Notebook: nanobody substitutions against a MutS domain

The target is the DNA mismatch repair protein MutS from Erysipelotrichaceae bacterium, possibly a single domain of it.

Target sequence: MIETIDLHQLTRKEAEFVLNFRINAMPSSVREIVVIHGYHNGIKLRGYVRNVYAHPRVIQKIASTNPGETIFQLKK
Starting nanobody, the first parent, with both chains numbered sequentially: EVQLLESGGGLVQPGGSLRLSCAASGRISNPLIMAWFRQAPGKERELVSEILHRDRISYADSVKGRFTISRDNSKNTLYLQMNSLKPEDTAVYYCNALQSLGDYPVNYWGQGTLVTVSS

Backbone model:
């Protein structure tokens, strides 16, 4: 199952709060998240999502062909 | 301390409508998320709909076109209008809000309101 999280216009701290909350609330059947962070006005947020953010359930991050998105792969 | 209280649940026939309300006991300034979740018997809790920062709204695929989330900031109230109800919508519905107080997240959950859709 694939879920989407939209982080547009959030600060890094706000994005951290949203990501932690959403991932902690996701059922075990969700294995992939499309994280929408933007790239035009979200360059700092993209860098945070791709290079800094960590969560125990996120086992891999894949750069999407859409530069405004990053794919998180989740363990059970 | 803010408390969330859901109301508007009940028994309804398939095809019917209900409107859920979630009243906050205090002001939730600048919420990051206001959301409705539901949990059916024997299933994991799932996101139904949310209003994200700057009024970005999303819906679970199973409810798109039938449910509408809204809020009234002057009344500190979140709503869920549920139309064309189906038996599979039967669940306890929970109100949720995520707020940032400076660098500190605060997460609020209501106690839930039961919606039963039966033929």
């Amino acid at each position: 199952m694939i879920e989407t999280i939209d982080l547009h216009q959030l600060t890094r701290k706000e994005a951290e709060f949203v990501l932690n909350f959403r991932i902690n609330a996701m059922p075990s059947s969700v294995r992939e998240i499309v994280v929408i962070h933007g790239y035009h006005n979200g360059i700092k947020l993209r860098g945070y999502v791709r290079n800094v953010y960590a969560h125990p359930r996120v086992i891999q991050k894949i750069a999407s062909t859409n530069p405004g998105e990053t794919i998180f792969q989740l363990k059970k | 301390e803010v408390q969330l209280l859901e109301s508007g649940g009940g028994l309804v026939q398939p095809g019917g409508s209900l409107r859920l309300s979630c009243a906050a006991s205090g002001r939730i300034s600048n919420p990051l998320i206001m959301a409705w979740f539901r949990q059916a018997p024997g299933k994991e809790r799932e996101l139904v709909s949310e209003i994200l920062h700057r009024d970005r709204i999303s819906y679970a695929d199973s409810v798109k076109g039938r449910f509408t989330i809204s809020r009234d900031n002057s009344k500190n109230t979140l709503y869920l209008q549920m139309n064309s109800l189906k038996p599979e919508d039967t669940a306890v519905y929970y109100c949720n809000a995520l707020q940032s107080l400076g660098d500190y997240p605060v997460n609020y959950w209501g106690q839930g309101t039961l919606v039963t859709v039966s033929s």

All structures and binding outcomes below are computer estimates drawn from predicted interfaces; nothing here has been measured.

Per the run, L32Y appears to compromise binding. Position 32 is in CDR1 of the binder. The parent has no reliably placed interface, and neither does the mutant, so no contact of L32 or Y32 can be compared. The substitution swaps an aliphatic side chain for a larger aromatic one with a hydroxyl, but the contacts do not explain the drop. The starting design remains the parent.

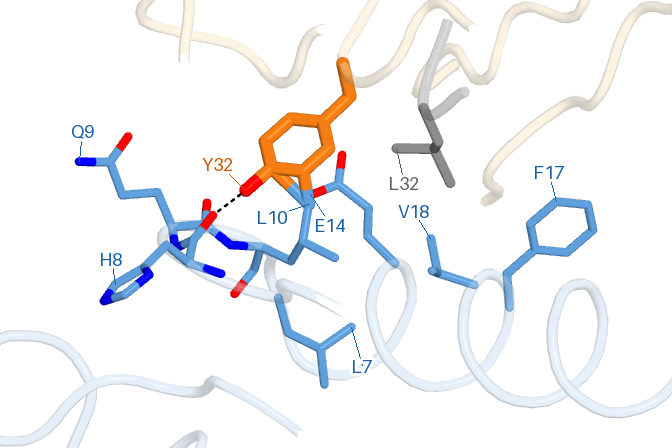
L32Y in close-up, with the old side chain gray, the new one orange, and target residues L7, H8, Q9, L10, E14, F17 and V18 blue. Only one of the repeated predictions is pictured each time, with dashes for its possible hydrogen bonds; the description keeps to bonds found in a majority of the models.

For the L32R/L98V mutant, binding to the target probably deteriorates. R32 puts a positive charge in CDR1, while V98 shortens an aliphatic side chain in CDR3. Neither the old nor the new residues have a dependable placement on the target, so the cause stays open and the two substitutions cannot be separated. The parent is unchanged.

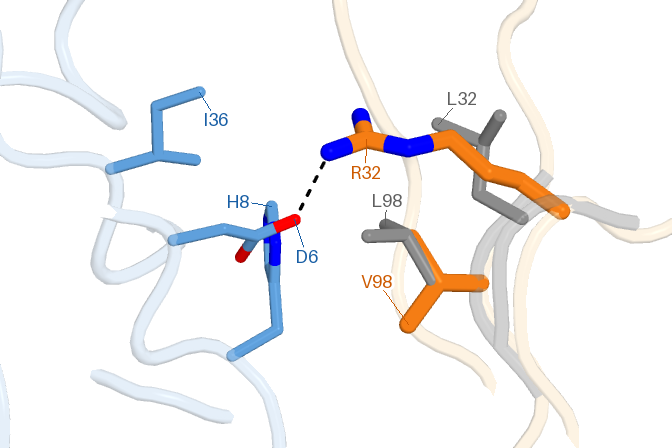
L32R/L98V in close-up, the old binder laid onto the new pose, with target residues D6, H8 and I36.

Against the parent, the I33F/P105S mutant wins on predicted affinity. An interface now appears with some confidence. In CDR1, F33 lies against the target's F21 and R22; in CDR3, S105 sits against F17. Neither I33 nor P105 had a trustworthy contact before. An aromatic side chain is a natural neighbor for F21, which may be part of the reason, but the substitutions arrive together and their shares are unknown. This mutant becomes the parent.

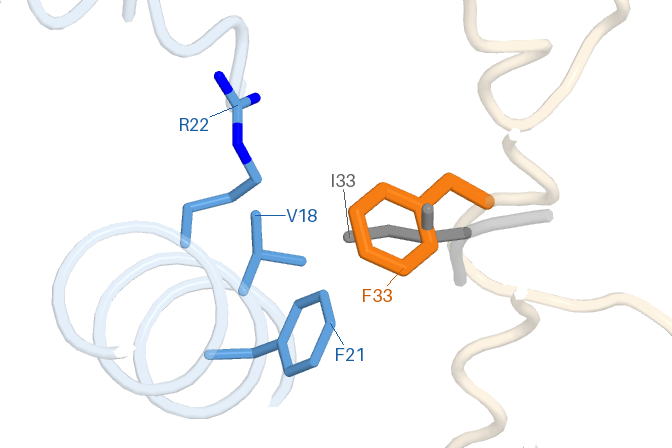
I33F in close-up, with target residues V18, F21 and R22.

After S100F/S105N, the binder is predicted to bind much more loosely. Both positions are in CDR3, and in the parent both serines rest against the target's F17. In the mutant neither F100 nor N105 keeps a reliable contact. Both new side chains are bulkier than serine, so crowding beside F17 is a plausible inference, though the pair does not show which one matters more. The parent stays.

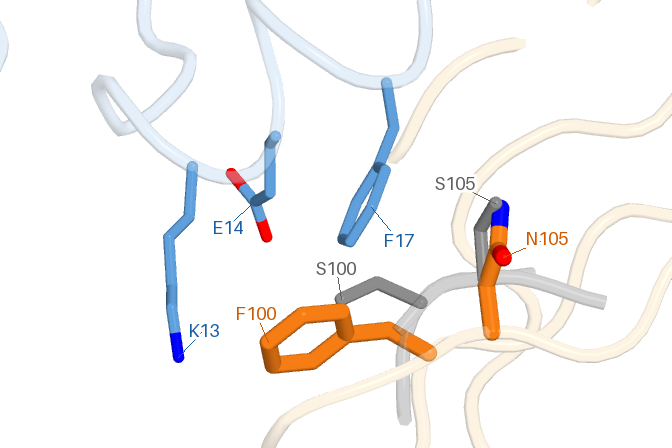
S100F/S105N in close-up, with target residues K13, E14 and F17.

Per the run, L52E/D103Y/N107M appears to compromise binding severely. In the parent, L52 in CDR2 lies against the target's D6, while in CDR3 D103 has only light contact with K13 and F17, and N107 sits against F21. None of these contacts is recovered with confidence in the mutant. E52 would bring a negative charge toward the acidic D6, which may contribute, but three substitutions change at once and none can be blamed alone. The parent stays.

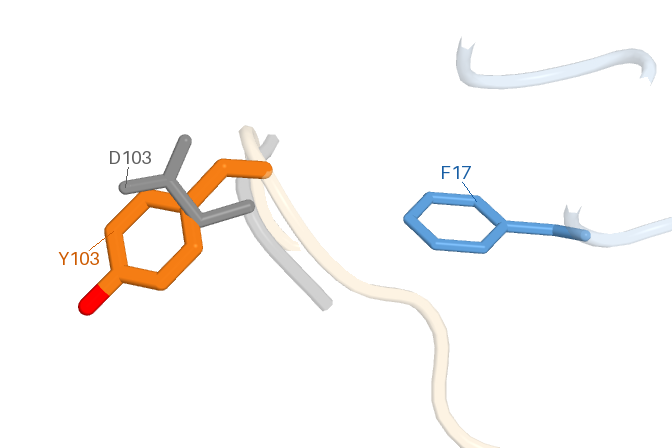
D103Y in close-up, the variant laid onto the earlier design's pose, with target residue F17.

For the F33N/S105Q mutant, binding to the target probably deteriorates by a wide margin. The parent's F33 covers F21 and R22 from CDR1, and its S105 touches F17 from CDR3. Both contacts lose their confident placement. N33 is polar and smaller than phenylalanine, so it is likely a poorer partner for the aromatic F21; Q105 changes at the same time, so the loss cannot be divided between them. The parent stays.

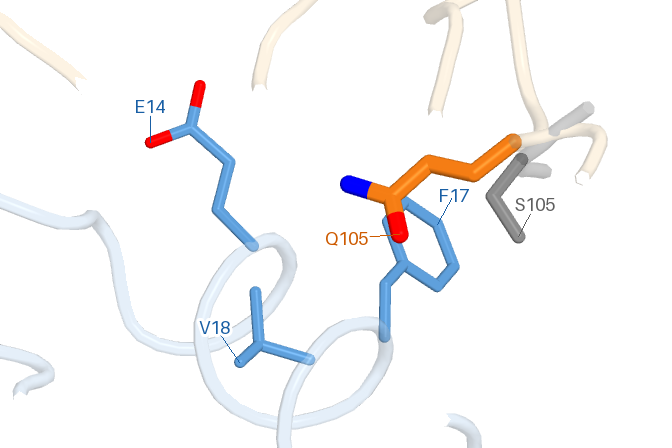
S105Q in close-up, the variant laid onto the earlier design's pose, with target residues E14, F17 and V18.

Against the parent, the R54N mutant wins on predicted affinity. This is a single substitution in CDR2. R54 hydrogen-bonds to the target's Q9, whereas N54 makes only slight contact with H8 and Q9. Elsewhere, the binder's F33 now also reaches V18. Losing a hydrogen bond would not normally suggest a gain, and the contacts explain the result only weakly; the added contact at V18 is one possible contributor. R54N is carried forward as the parent.

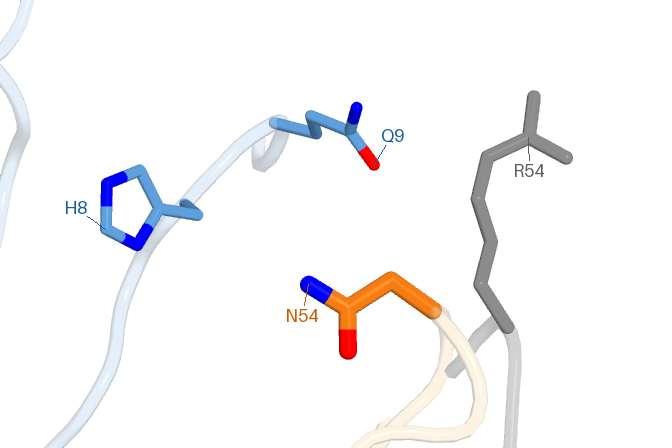
R54N in close-up, with target residues H8 and Q9.

After R56F/G102R, the binder is predicted to bind much more loosely. In the parent, R56 in CDR2 forms a salt bridge with the target's D6 and both hydrogen-bonds to and lies against H8. G102 in CDR3 only grazes K13 and F17. In the mutant neither position has a confident contact. F56 has no charge to offer D6, which probably hurts, but R102 is introduced alongside it and its share is unknown. The parent stays.

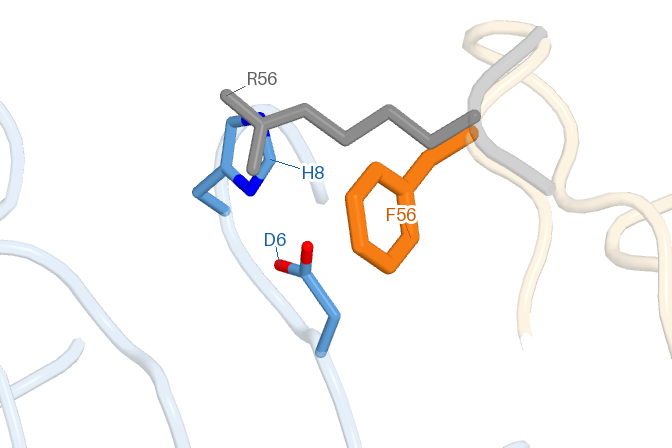
R56F in close-up, with target residues D6 and H8.

Per the run, R56S/D103N appears to compromise binding. S56 keeps only a faint contact with D6, so the parent's salt bridge to D6 and its interactions with H8 are gone. N103 in CDR3 retains the same light contact with K13 and F17 that D103 had. The short, uncharged S56 cannot replace arginine's pairing with D6, which is the likelier explanation, although D103N also removes a negative charge. The parent stays.

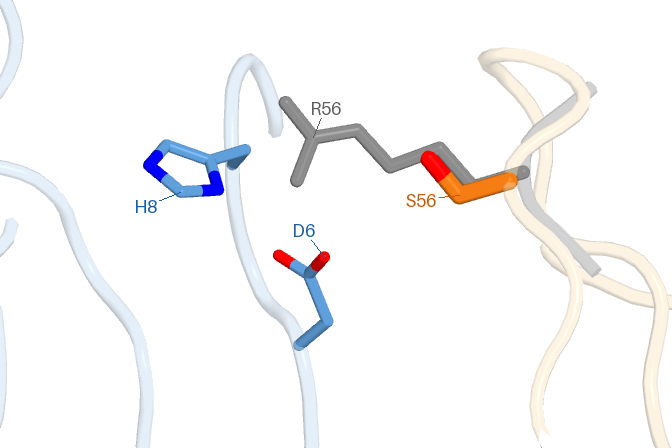
R56S in close-up, with target residues D6 and H8.

For the E50K mutant, binding to the target probably deteriorates sharply. This single substitution is in CDR2, where the parent's E50 forms a salt bridge with the target's R22. K50 has no dependable contact. The inference is simple: lysine places a positive charge near a positively charged arginine, so attraction likely turns into repulsion. The parent stays.

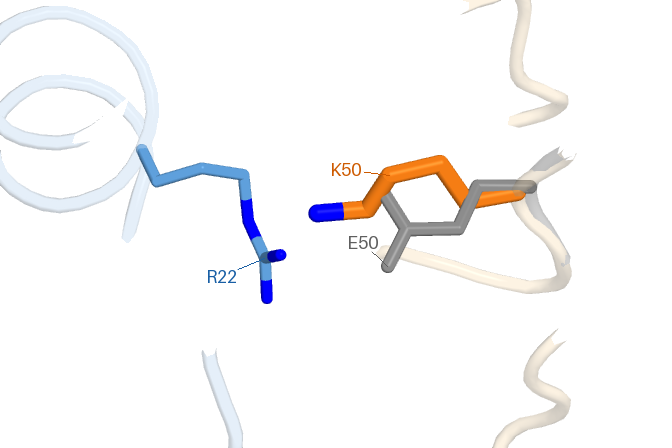
E50K in close-up, the variant laid onto the earlier design's pose, with target residue R22.

Against the parent, the N54L/L98I/S100Y mutant loses heavily on predicted affinity. N54 in CDR2 touches H8 and Q9 only lightly. In CDR3, L98 is nestled among F17, V18 and F21, and S100 rests against F17. All three positions lose reliable contact. Y100 brings a large, rigid ring to a place held by a small serine, which may be hard to accommodate, but the contacts do not isolate it from the other two substitutions. The parent stays.

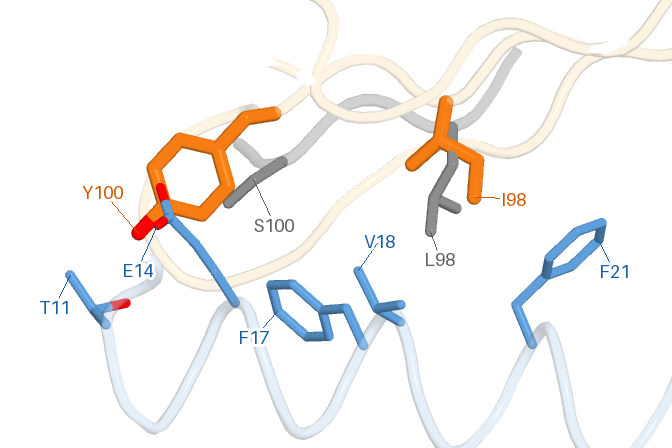
L98I/S100Y in close-up, the variant laid onto the earlier design's pose, with target residues T11, E14, F17, V18 and F21.

After F33I/S100M/N107Q, the binder is predicted to bind more tightly. I33 keeps the contacts of F33 with V18 and F21, and Q107 keeps N107's contact with F21. M100 extends beyond serine's contact with F17 to reach K13 and E14 as well. Elsewhere, A35 gains F21, F37 gains A25, and E50 now also lies against R22. The price is E44's hydrogen bond to the S28 backbone, H53's to the H8 backbone, and L52's contact with D6. Methionine's long, flexible, mostly apolar side chain may help it cover this helix, but the three substitutions are not tested separately. This mutant becomes the parent.

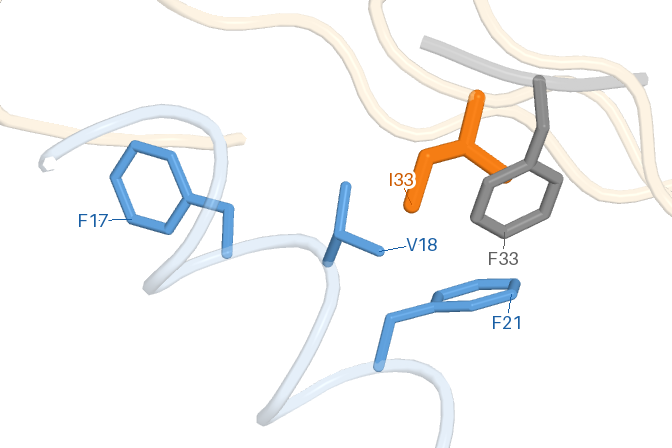
F33I in close-up, with target residues F17, V18 and F21.

Per the run, L32F appears to compromise binding severely. In the parent, L32 is in CDR1 against E14, F17 and V18 of the target. With this one substitution, F32 has no reliably modelled contact. Phenylalanine is bulkier and more rigid than leucine, so it may not fit the space that L32 fills. The parent stays.

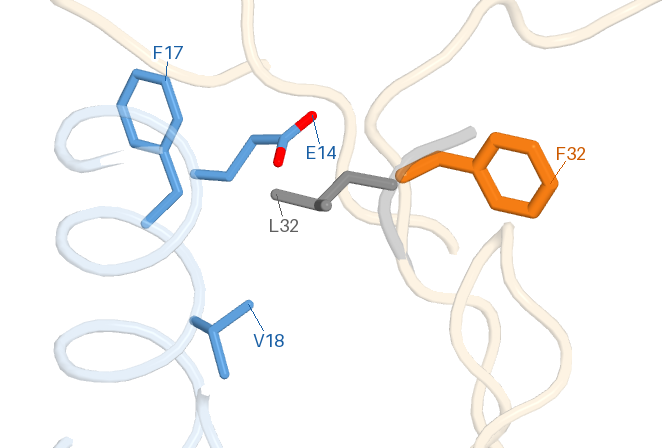
L32F in close-up, the variant laid onto the earlier design's pose, with target residues E14, F17 and V18.

For the L32V/L52F mutant, binding to the target probably deteriorates by a large margin. L32 contacts E14, F17 and V18, and L52 in CDR2 contacts V18. Both new residues remain apolar, yet neither has a confident contact. Valine is shorter than leucine and phenylalanine larger, so poor fit rather than lost hydrophobicity is the reasonable inference; which position matters more is unresolved. The parent stays.

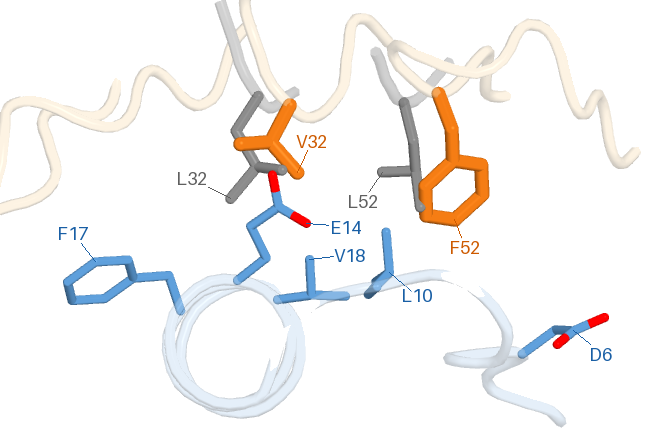
L32V/L52F in close-up, with target residues D6, L10, E14, F17 and V18.

Against the parent, the L32G/R56G/S105L mutant loses heavily on predicted affinity. The parent's L32 covers E14, F17 and V18; R56 forms a salt bridge with D6, lies against D6 and H8, and hydrogen-bonds to the H8 backbone; S105 touches F17. None of these contacts survives with confidence. The two glycines remove the side chains that make the first two sets of contacts, which probably matters, though L105 may also contribute. The parent stays.

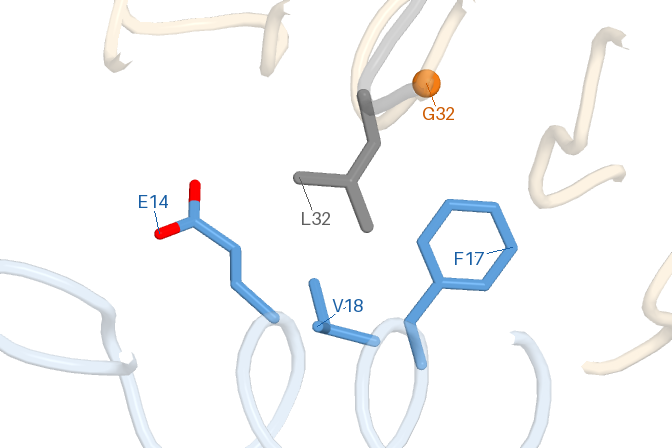
L32G in close-up, with target residues E14, F17 and V18.

After E50D/N54D, the binder is again predicted to bind more tightly. Both positions are in CDR2. D50 retains the salt bridge with R22 but not E50's packing against it. N54's hydrogen bond to the H8 backbone gives way to a slight contact between D54 and L10. Around them, L47 gains F21, while R56 gains L10 and a hydrogen bond to the D6 backbone; L98 loses F21. The shorter acid may let the binder settle differently while keeping its charge opposite R22, but the contacts do not assign the gain to either substitution. This mutant becomes the parent.

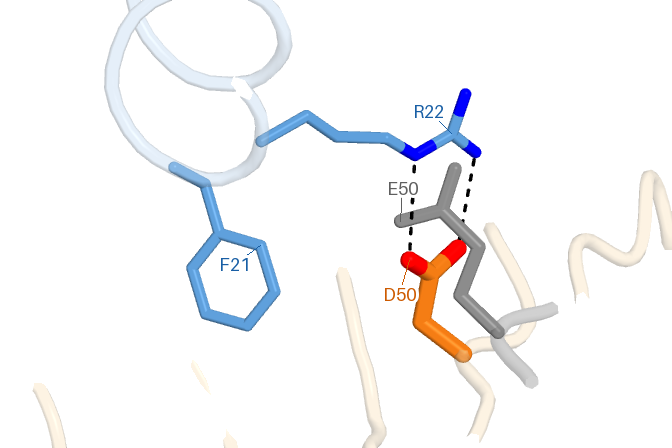
E50D in close-up, with target residues F21 and R22.

Per the run, R56K/G102E appears to be neutral. K56 stays against D6 and H8 and keeps a hydrogen bond to the H8 backbone, but R56's salt bridge with D6, hydrogen bond to the D6 backbone and contact with L10 are no longer seen. In CDR3, G102 only brushes K13, while E102 hydrogen-bonds to K13 through its own backbone. The new bond may offset some of what is lost at 56, though the pair leaves this uncertain. The parent is kept.

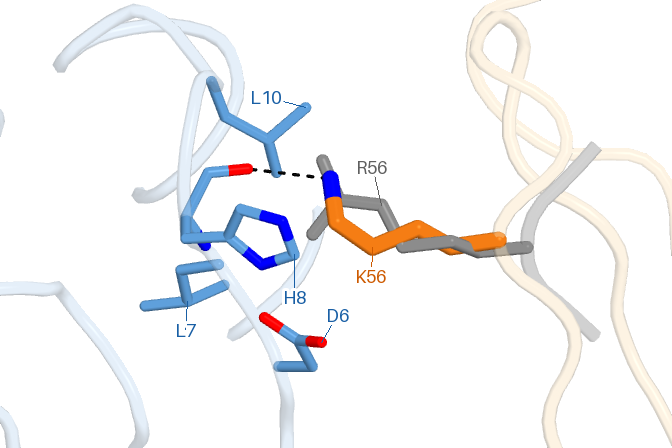
R56K in close-up, with target residues D6, L7, H8 and L10.

The best design is therefore the E50D/N54D mutant, predicted to be far better than the start. Compared with the starting nanobody it carries E50D, R54D, S100M, P105S and N107Q; position 33 has passed through phenylalanine and returned to isoleucine.

Best design: EVQLLESGGGLVQPGGSLRLSCAASGRISNPLIMAWFRQAPGKERELVSDILHDDRISYADSVKGRFTISRDNSKNTLYLQMNSLKPEDTAVYYCNALQMLGDYSVQYWGQGTLVTVSS

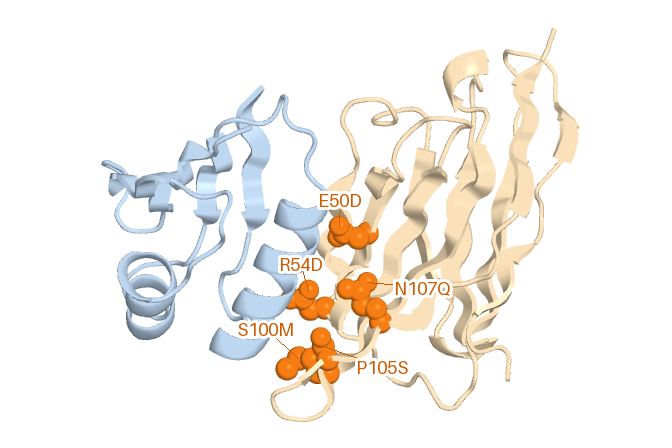
The whole final complex, with the target pale blue, the binder pale orange, and side chains that differ from the start shown as orange spheres.

Taken together, the predictions favor a binder that pairs a snug apolar surface with a few well-placed charges. The target's F17, V18 and F21 form the apolar center. Leucine at 32 suits it best among the residues tried: Y32 and F32 each lose alone, while R32, V32 and G32 appear only in losing combinations. Position 33 wants an apolar side chain, and both F33 and I33 occur in improved designs. L52 and L98 are worth keeping, since every replacement tried there falls within a losing combination.

In CDR3, M100 is favored over serine, but only as part of a group, and the aromatic F100 and Y100 both accompany large losses. S105 is the safest choice beside F17; N, Q and L all come with losses. At 107, N and Q both maintain contact with F21.

Charge matters at the edges. Position 50 needs an acid opposite R22: E and D both keep the salt bridge, and K50 alone is predicted to be strongly unfavorable. Position 56 favors a basic residue near D6 and H8. R56 makes the fuller set of contacts and K56 is tolerated alongside G102E, whereas F, S and G accompany losses. At 54, asparagine improves on arginine by itself, while the later aspartate is not separated from E50D.

The patterns to avoid are a positive charge facing R22, loss of the basic side chain near D6, and rigid aromatic rings at 32 or 100. Where substitutions were made together, these remain leads for single-substitution tests rather than settled rules.